# A minibinder against a DUF1292 domain-containing protein

The surface covered by the binder ran across several strands of the target, a DUF1292 domain-containing protein from Negativicutes, and onto neighbouring loops and a helix. It mixed aromatic and aliphatic side chains with charged ones, many of them acidic.

Target sequence: MKVRYIGPNQGVDAFTSNKIYAVVGVKVPWIKIIDDSGEDYVYLINEPRLLDSEVSGKFEIVEDDENGTLKKAFDEAKKWANPN

Starting minibinder, 94 residues: RKNHPKAYRLPSMLTIILRLIKRFLRSGEGVLLINAVIELPEGDNVPEVVEEIVEEVEEAVGDEAEVVILSEADEDADGNRRLYVAIRLVKLPQ

Every structure and outcome below came from computation, and none from measurement. Each design added mutations to the running best binder and was compared with it.

## The binder's first loop and helix

With leucine in place of Arg19 and valine in place of Ile34, the first design showed no real difference in predicted affinity. Binder position 19 lost its salt bridge to target Asp52, which suggested that this pairing was dispensable. Val34, like isoleucine, only grazed target Leu44 and Leu51, while binder Ile17 gained contact with the latter.

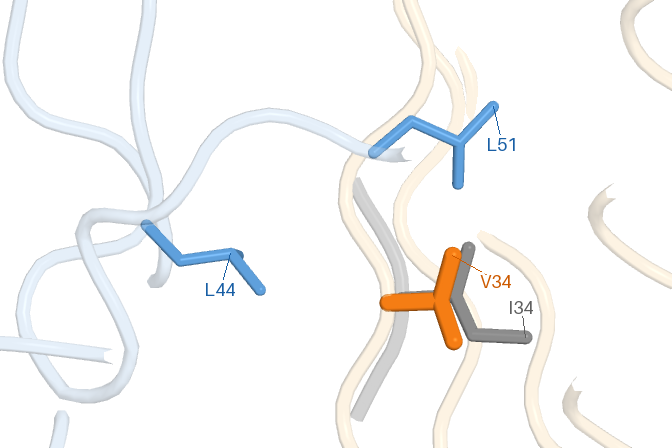
Valine in place of Ile34 near target Leu44 and Leu51, with the old side chain gray, the new one orange and target residues blue. Throughout, dashed lines are the polar contacts of just the one model drawn; only those that persist from model to model count as bonds in the text.

With leucine in place of Asn3, lysine in place of His4 and aspartate in place of Glu72, predicted binding held steady. The two loop positions lost their contacts with target Val12, Leu50 and Asp52, but the shorter Asp72 kept the salt bridge to target Lys27. New packing of binder Met13 and Val37 against target Leu51 and Tyr41, respectively, may have compensated.

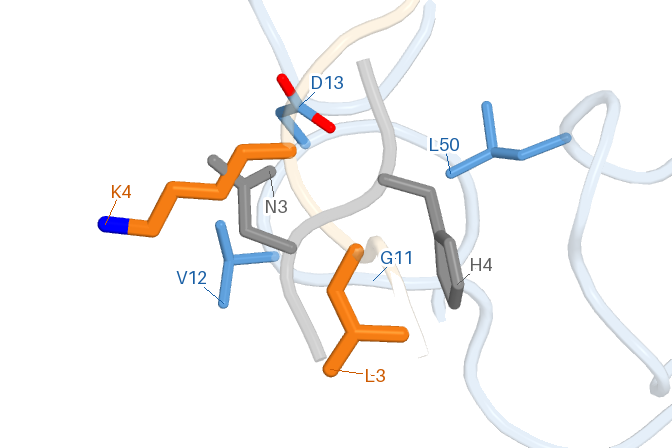
Lysine in place of His4 and leucine in place of Asn3 near target Gly11, Val12, Asp13 and Leu50, with the old binder superposed on the new pose.

Phenylalanine in place of Asn3, leucine in place of Tyr8 and asparagine in place of Arg19 gave a design expected to bind as tightly as the running best. These positions lost contact with target Val12, Leu51 and Asp52, respectively. Binder Met13 and Leu20 now lay against target Leu51, suggesting that this leucine could be covered in several ways.

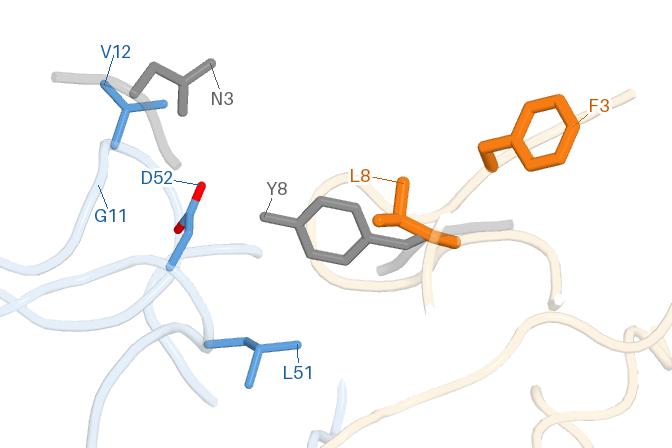
Leucine in place of Tyr8 and phenylalanine in place of Asn3, with target Gly11, Val12, Leu51 and Asp52.

## The binder's sheet and the neighbouring helix

A design with phenylalanine in place of Val37 and valine in place of Ala86 was predicted to underperform the running best. Phe37 newly reached target Tyr41, and Val86 met target Pro29, Leu44 and Trp80 as well as Trp30, alanine's only partner. The added bulk may have crowded a close-fitting surface, although neither mutation was tested alone.

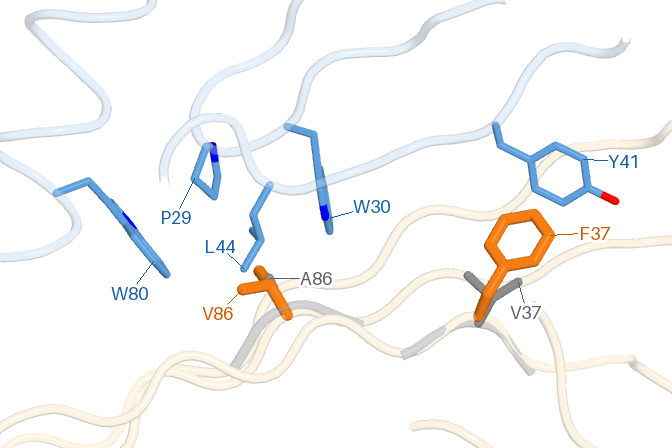
Valine in place of Ala86 and phenylalanine in place of Val37, with target Pro29, Trp30, Tyr41, Leu44 and Trp80.

Leucine in place of Lys22 and glutamate in place of Asp78 made no real difference to computed affinity. Neither position engaged the target consistently, before or after. The starting design remained the running best.

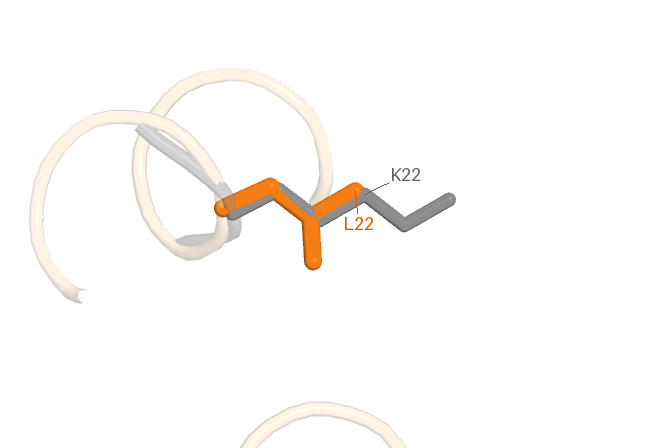
Leucine in place of Lys22, with no target residue close enough to draw.

With lysine in place of His4 and isoleucine in place of both Val31 and Val37, predicted binding improved. Lys4 kept the hydrogen bond to the backbone of target Asp52 but lost histidine's packing against target Leu50. Ile31 rested on target Asn82, whereas valine had only brushed target Ala81, and Ile37 came just within reach of target Tyr41 and Val42. The slightly longer side chains may have fitted better, but no single cause was isolated. All three mutations were carried forward.

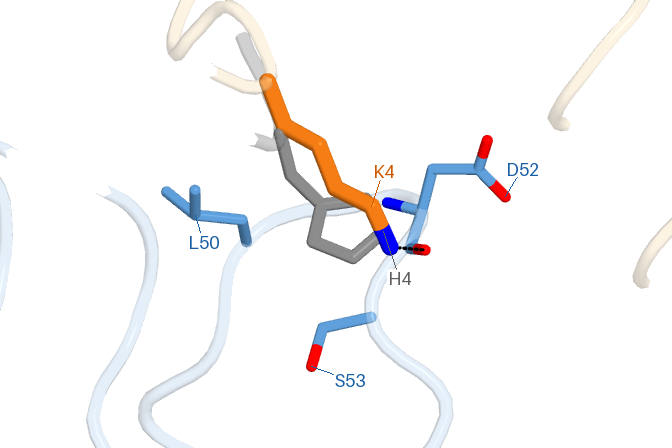
Lysine in place of His4, with target Leu50, Asp52 and Ser53.

Arginine in place of both Thr15 and Leu20 produced a design predicted to bind more tightly than the running best. Position 20 exchanged packing against target Leu51 for a hydrogen bond to its backbone, despite the like charge of target Arg49 nearby. Position 15 made no lasting contact in either form, and binder Lys4 gained a salt bridge to target Asp52. Extra positive charge plausibly suited this largely acidic region. Both arginines were carried forward.

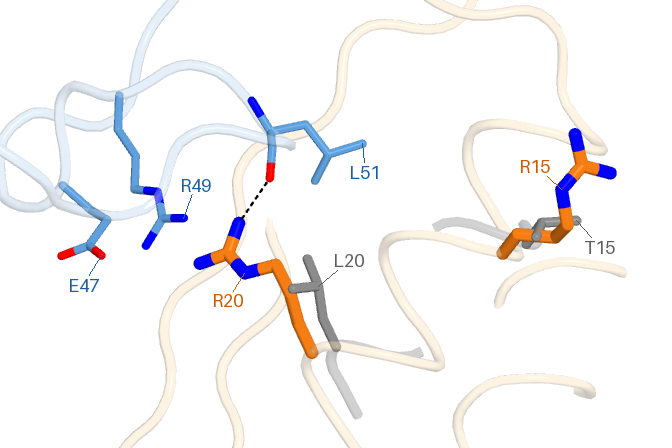
Arginine in place of Leu20 and Thr15, with target Glu47, Arg49 and Leu51.

A design with histidine in place of Tyr8, tryptophan in place of Phe24 and arginine in place of Glu75 was predicted to perform like the running best. The histidine ring covered target Leu51 as tyrosine had, and the other two positions stayed out of contact. Binder Lys4 lost its salt bridge without evident cost.

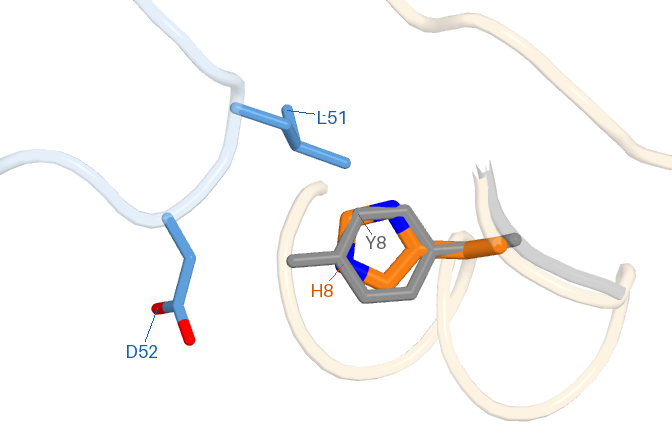
Histidine in place of Tyr8, with target Leu51 and Asp52.

## The target surface around Asp13 and Asp52

Serine in place of Lys6, phenylalanine in place of Arg82 and valine in place of Arg88 brought a large loss in predicted affinity. The design could not be placed reliably on the target, so its contacts were unknown. Previously, Lys6 had formed salt bridges with target Asp13 and Asp35, while Arg82 and Arg88 had hydrogen-bonded to the backbones of target Asp40 and Trp80. Any of the three mutations could have contributed.

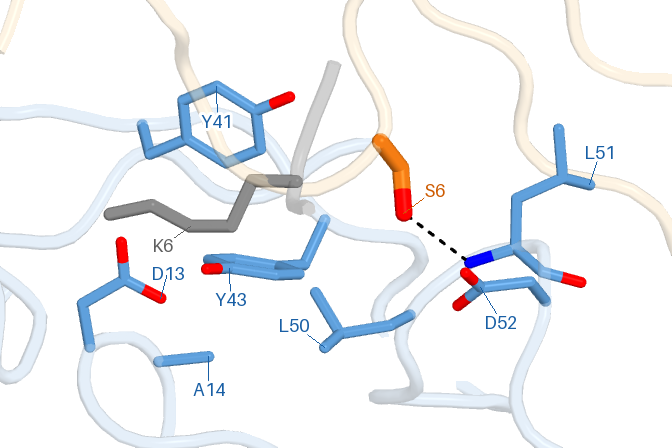
Serine in place of Lys6, with target residues including Asp13, Ala14, Tyr41 and Leu50.

With leucine in place of Lys6 and lysine in place of Ile16, modelled binding deteriorated sharply. Leu6 retained only the packing against target Leu50, losing both salt bridges and the hydrogen bonds to target Asp13 and Ser37. Lys16 kept isoleucine's contacts and added a salt bridge to target Asp52, from which binder Lys4 disengaged. Removing a positive charge from between two aspartates was a likely cause, though Lys16 could not be excluded.

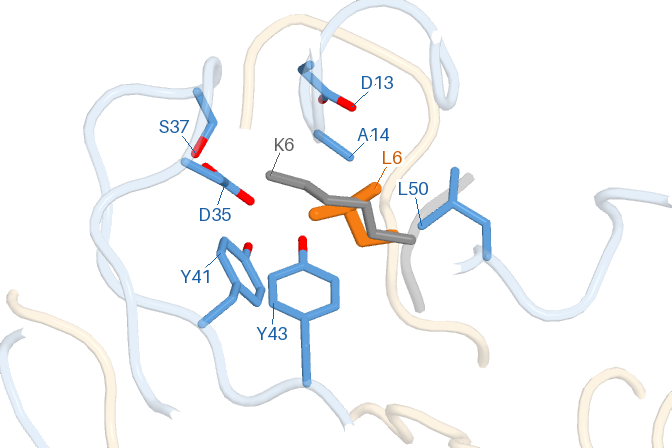
Leucine in place of Lys6, with target residues including Asp13, Asp35, Ser37 and Leu50.

Restoring histidine in place of Lys4 and valine in place of Ile31 gave a design predicted to bind as tightly as the running best. His4 lost the salt bridge to target Asp52, kept the backbone hydrogen bond and regained contact with target Leu50. Val31 no longer reached target Asn82. This hinted that Ile37 had mattered in the earlier gain, although the two arginines added since complicated the comparison.

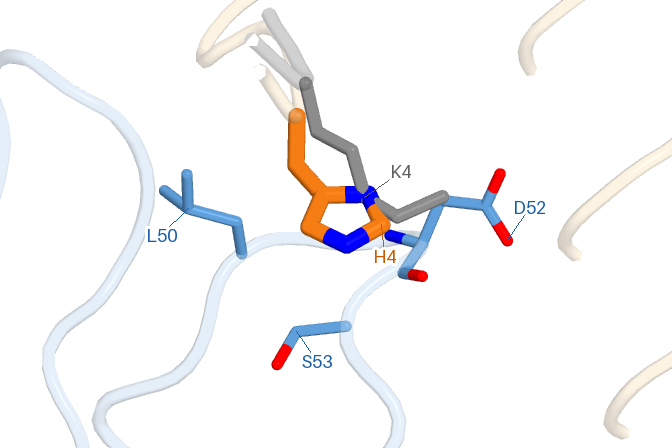
Histidine in place of Lys4, with target Leu50, Asp52 and Ser53.

## The target's Trp80 helix and Leu51 loop

A design with phenylalanine in place of Lys2, tyrosine in place of Arg20 and histidine in place of Leu33 was predicted to fall short of the running best. Position 2 remained unengaged, and Tyr20 packed against target Leu51 while preserving the backbone hydrogen bond. Leu33 had lain against target Glu47, Trp80 and Ala81; histidine kept the latter two contacts and hydrogen-bonded to Glu47 and the Ala81 backbone. Those bonds may not have repaid the burial of a polar ring, or the lost charge of Arg20 may have mattered.

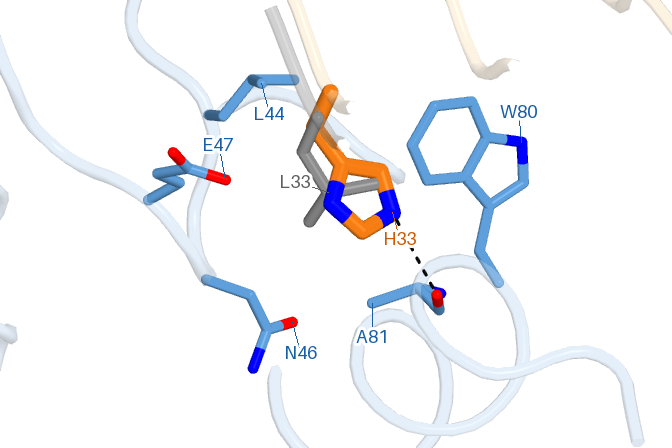
Histidine in place of Leu33, with target Leu44, Asn46, Glu47, Trp80 and Ala81.

Valine in place of Ile16, asparagine in place of Ser71 and serine in place of Arg88 caused a large drop in computed affinity. Val16 still met target Leu51 and Asp52, and position 71 still only skimmed target Trp30. Ser88 touched target Trp80 but lost the hydrogen bond to its backbone and the packing against target Pro83, making it the likeliest cause.

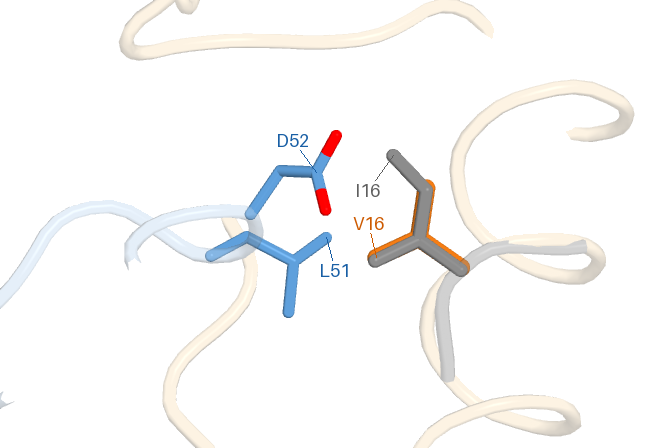
Valine in place of Ile16, with target Leu51 and Asp52.

With glutamate in place of Ile17 and tryptophan in place of Arg88, predicted binding weakened greatly. Trp88 preserved arginine's contacts with target Trp80 and Pro83, though not its charge. Glu17 gave up isoleucine's packing against target Leu51, and binder Arg19 and Leu33 lost their contacts with target Asp52 and Trp80, respectively. Both mutations made the binder more negative, which may have been unfavorable beside so many target carboxylates.

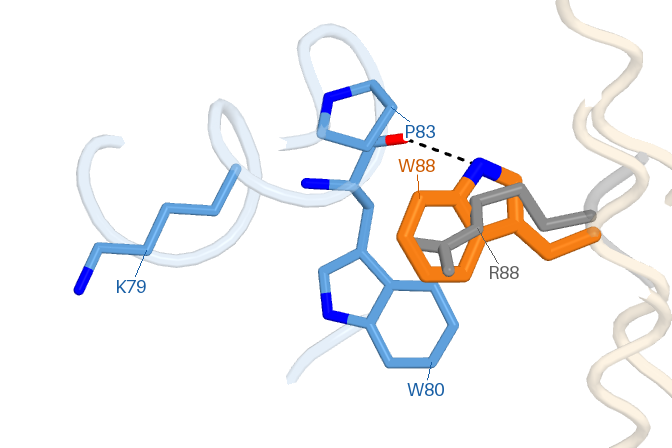
Tryptophan in place of Arg88, with target Lys79, Trp80 and Pro83.

## The target loop from Asp52 to Glu54

Arginine in place of Lys4, lysine in place of Arg23 and valine in place of Ile31 yielded a design expected to bind as tightly as the running best. Arg4 held the backbone hydrogen bond to target Asp52 without the salt bridge. Position 23 lost a faint contact with target Glu54, and position 31 again withdrew from target Asn82, suggesting that these contacts counted for little.

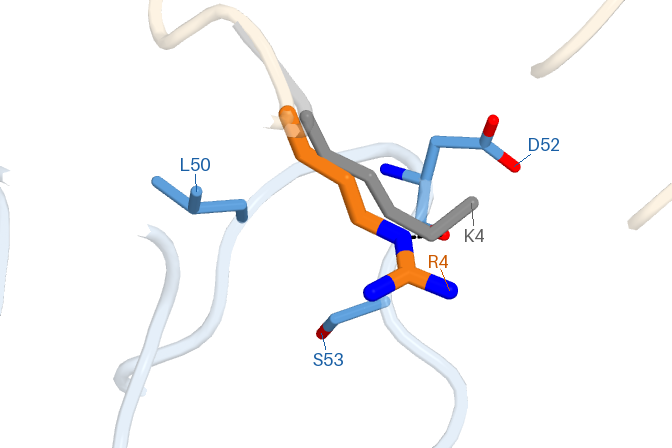
Arginine in place of Lys4, with target Leu50, Asp52 and Ser53.

A design with tyrosine in place of Lys4, aspartate in place of Glu72 and methionine in place of Arg82 was predicted to match the running best. Tyr4 lay across target Leu50, Asp52 and Ser53 without lysine's polar bonds, and Asp72 still paired with target Lys27. Met82 lost arginine's contacts with target Asp40 and Tyr41, implying that they were not essential.

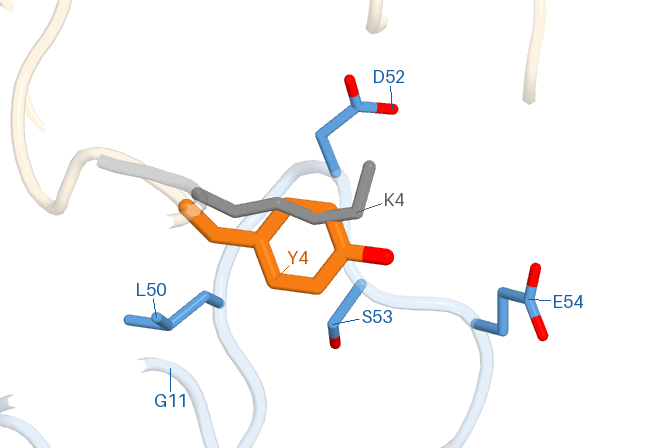
Tyrosine in place of Lys4, with target Gly11, Leu50, Asp52, Ser53 and Glu54.

## The interface as a whole

The best design overall was the seventh, with lysine in place of His4, arginine in place of Thr15 and Leu20, and isoleucine in place of Val31 and Val37. Its interface was modelled with confidence, and it was predicted to bind better than the starting design.

Final sequence: RKNKPKAYRLPSMLRIILRRIKRFLRSGEGILLINAIIELPEGDNVPEVVEEIVEEVEEAVGDEAEVVILSEADEDADGNRRLYVAIRLVKLPQ

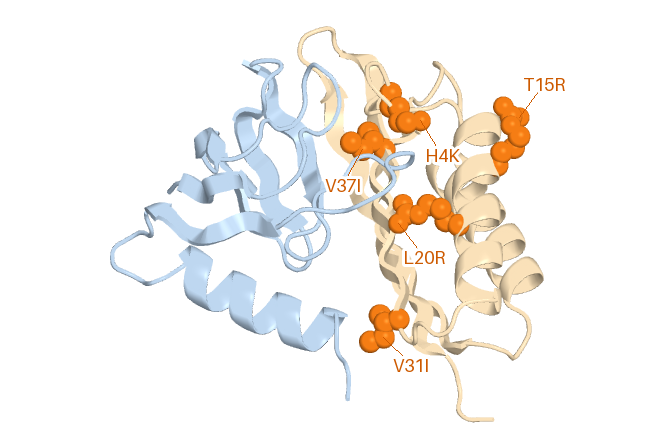
The final complex, with the target pale blue, the binder pale orange and side chains that differ from the start as orange spheres.

Because mutations always came in groups, the preferences of single positions remained inferences. The predictions most clearly favored keeping binder Lys6 between target Asp13 and Asp35, and binder Arg88 against target Trp80 and Pro83, since every design that replaced either fared far worse. They also favored hydrophobic side chains at binder positions 17 and 33, beside target Leu51 and Trp80, a small one at 86 against target Trp30, isoleucine at 37, and arginines at 15 and 20. Binder positions 3, 4, 8, 19 and 31 tolerated change, and either acidic residue served at 72.

The predictions disfavored combinations that removed the charge at binder position 6 or 88, put an acid at 17 or a polar ring at 33, or enlarged 37 and 86 together. Additional contacts alone did not ensure tighter predicted binding.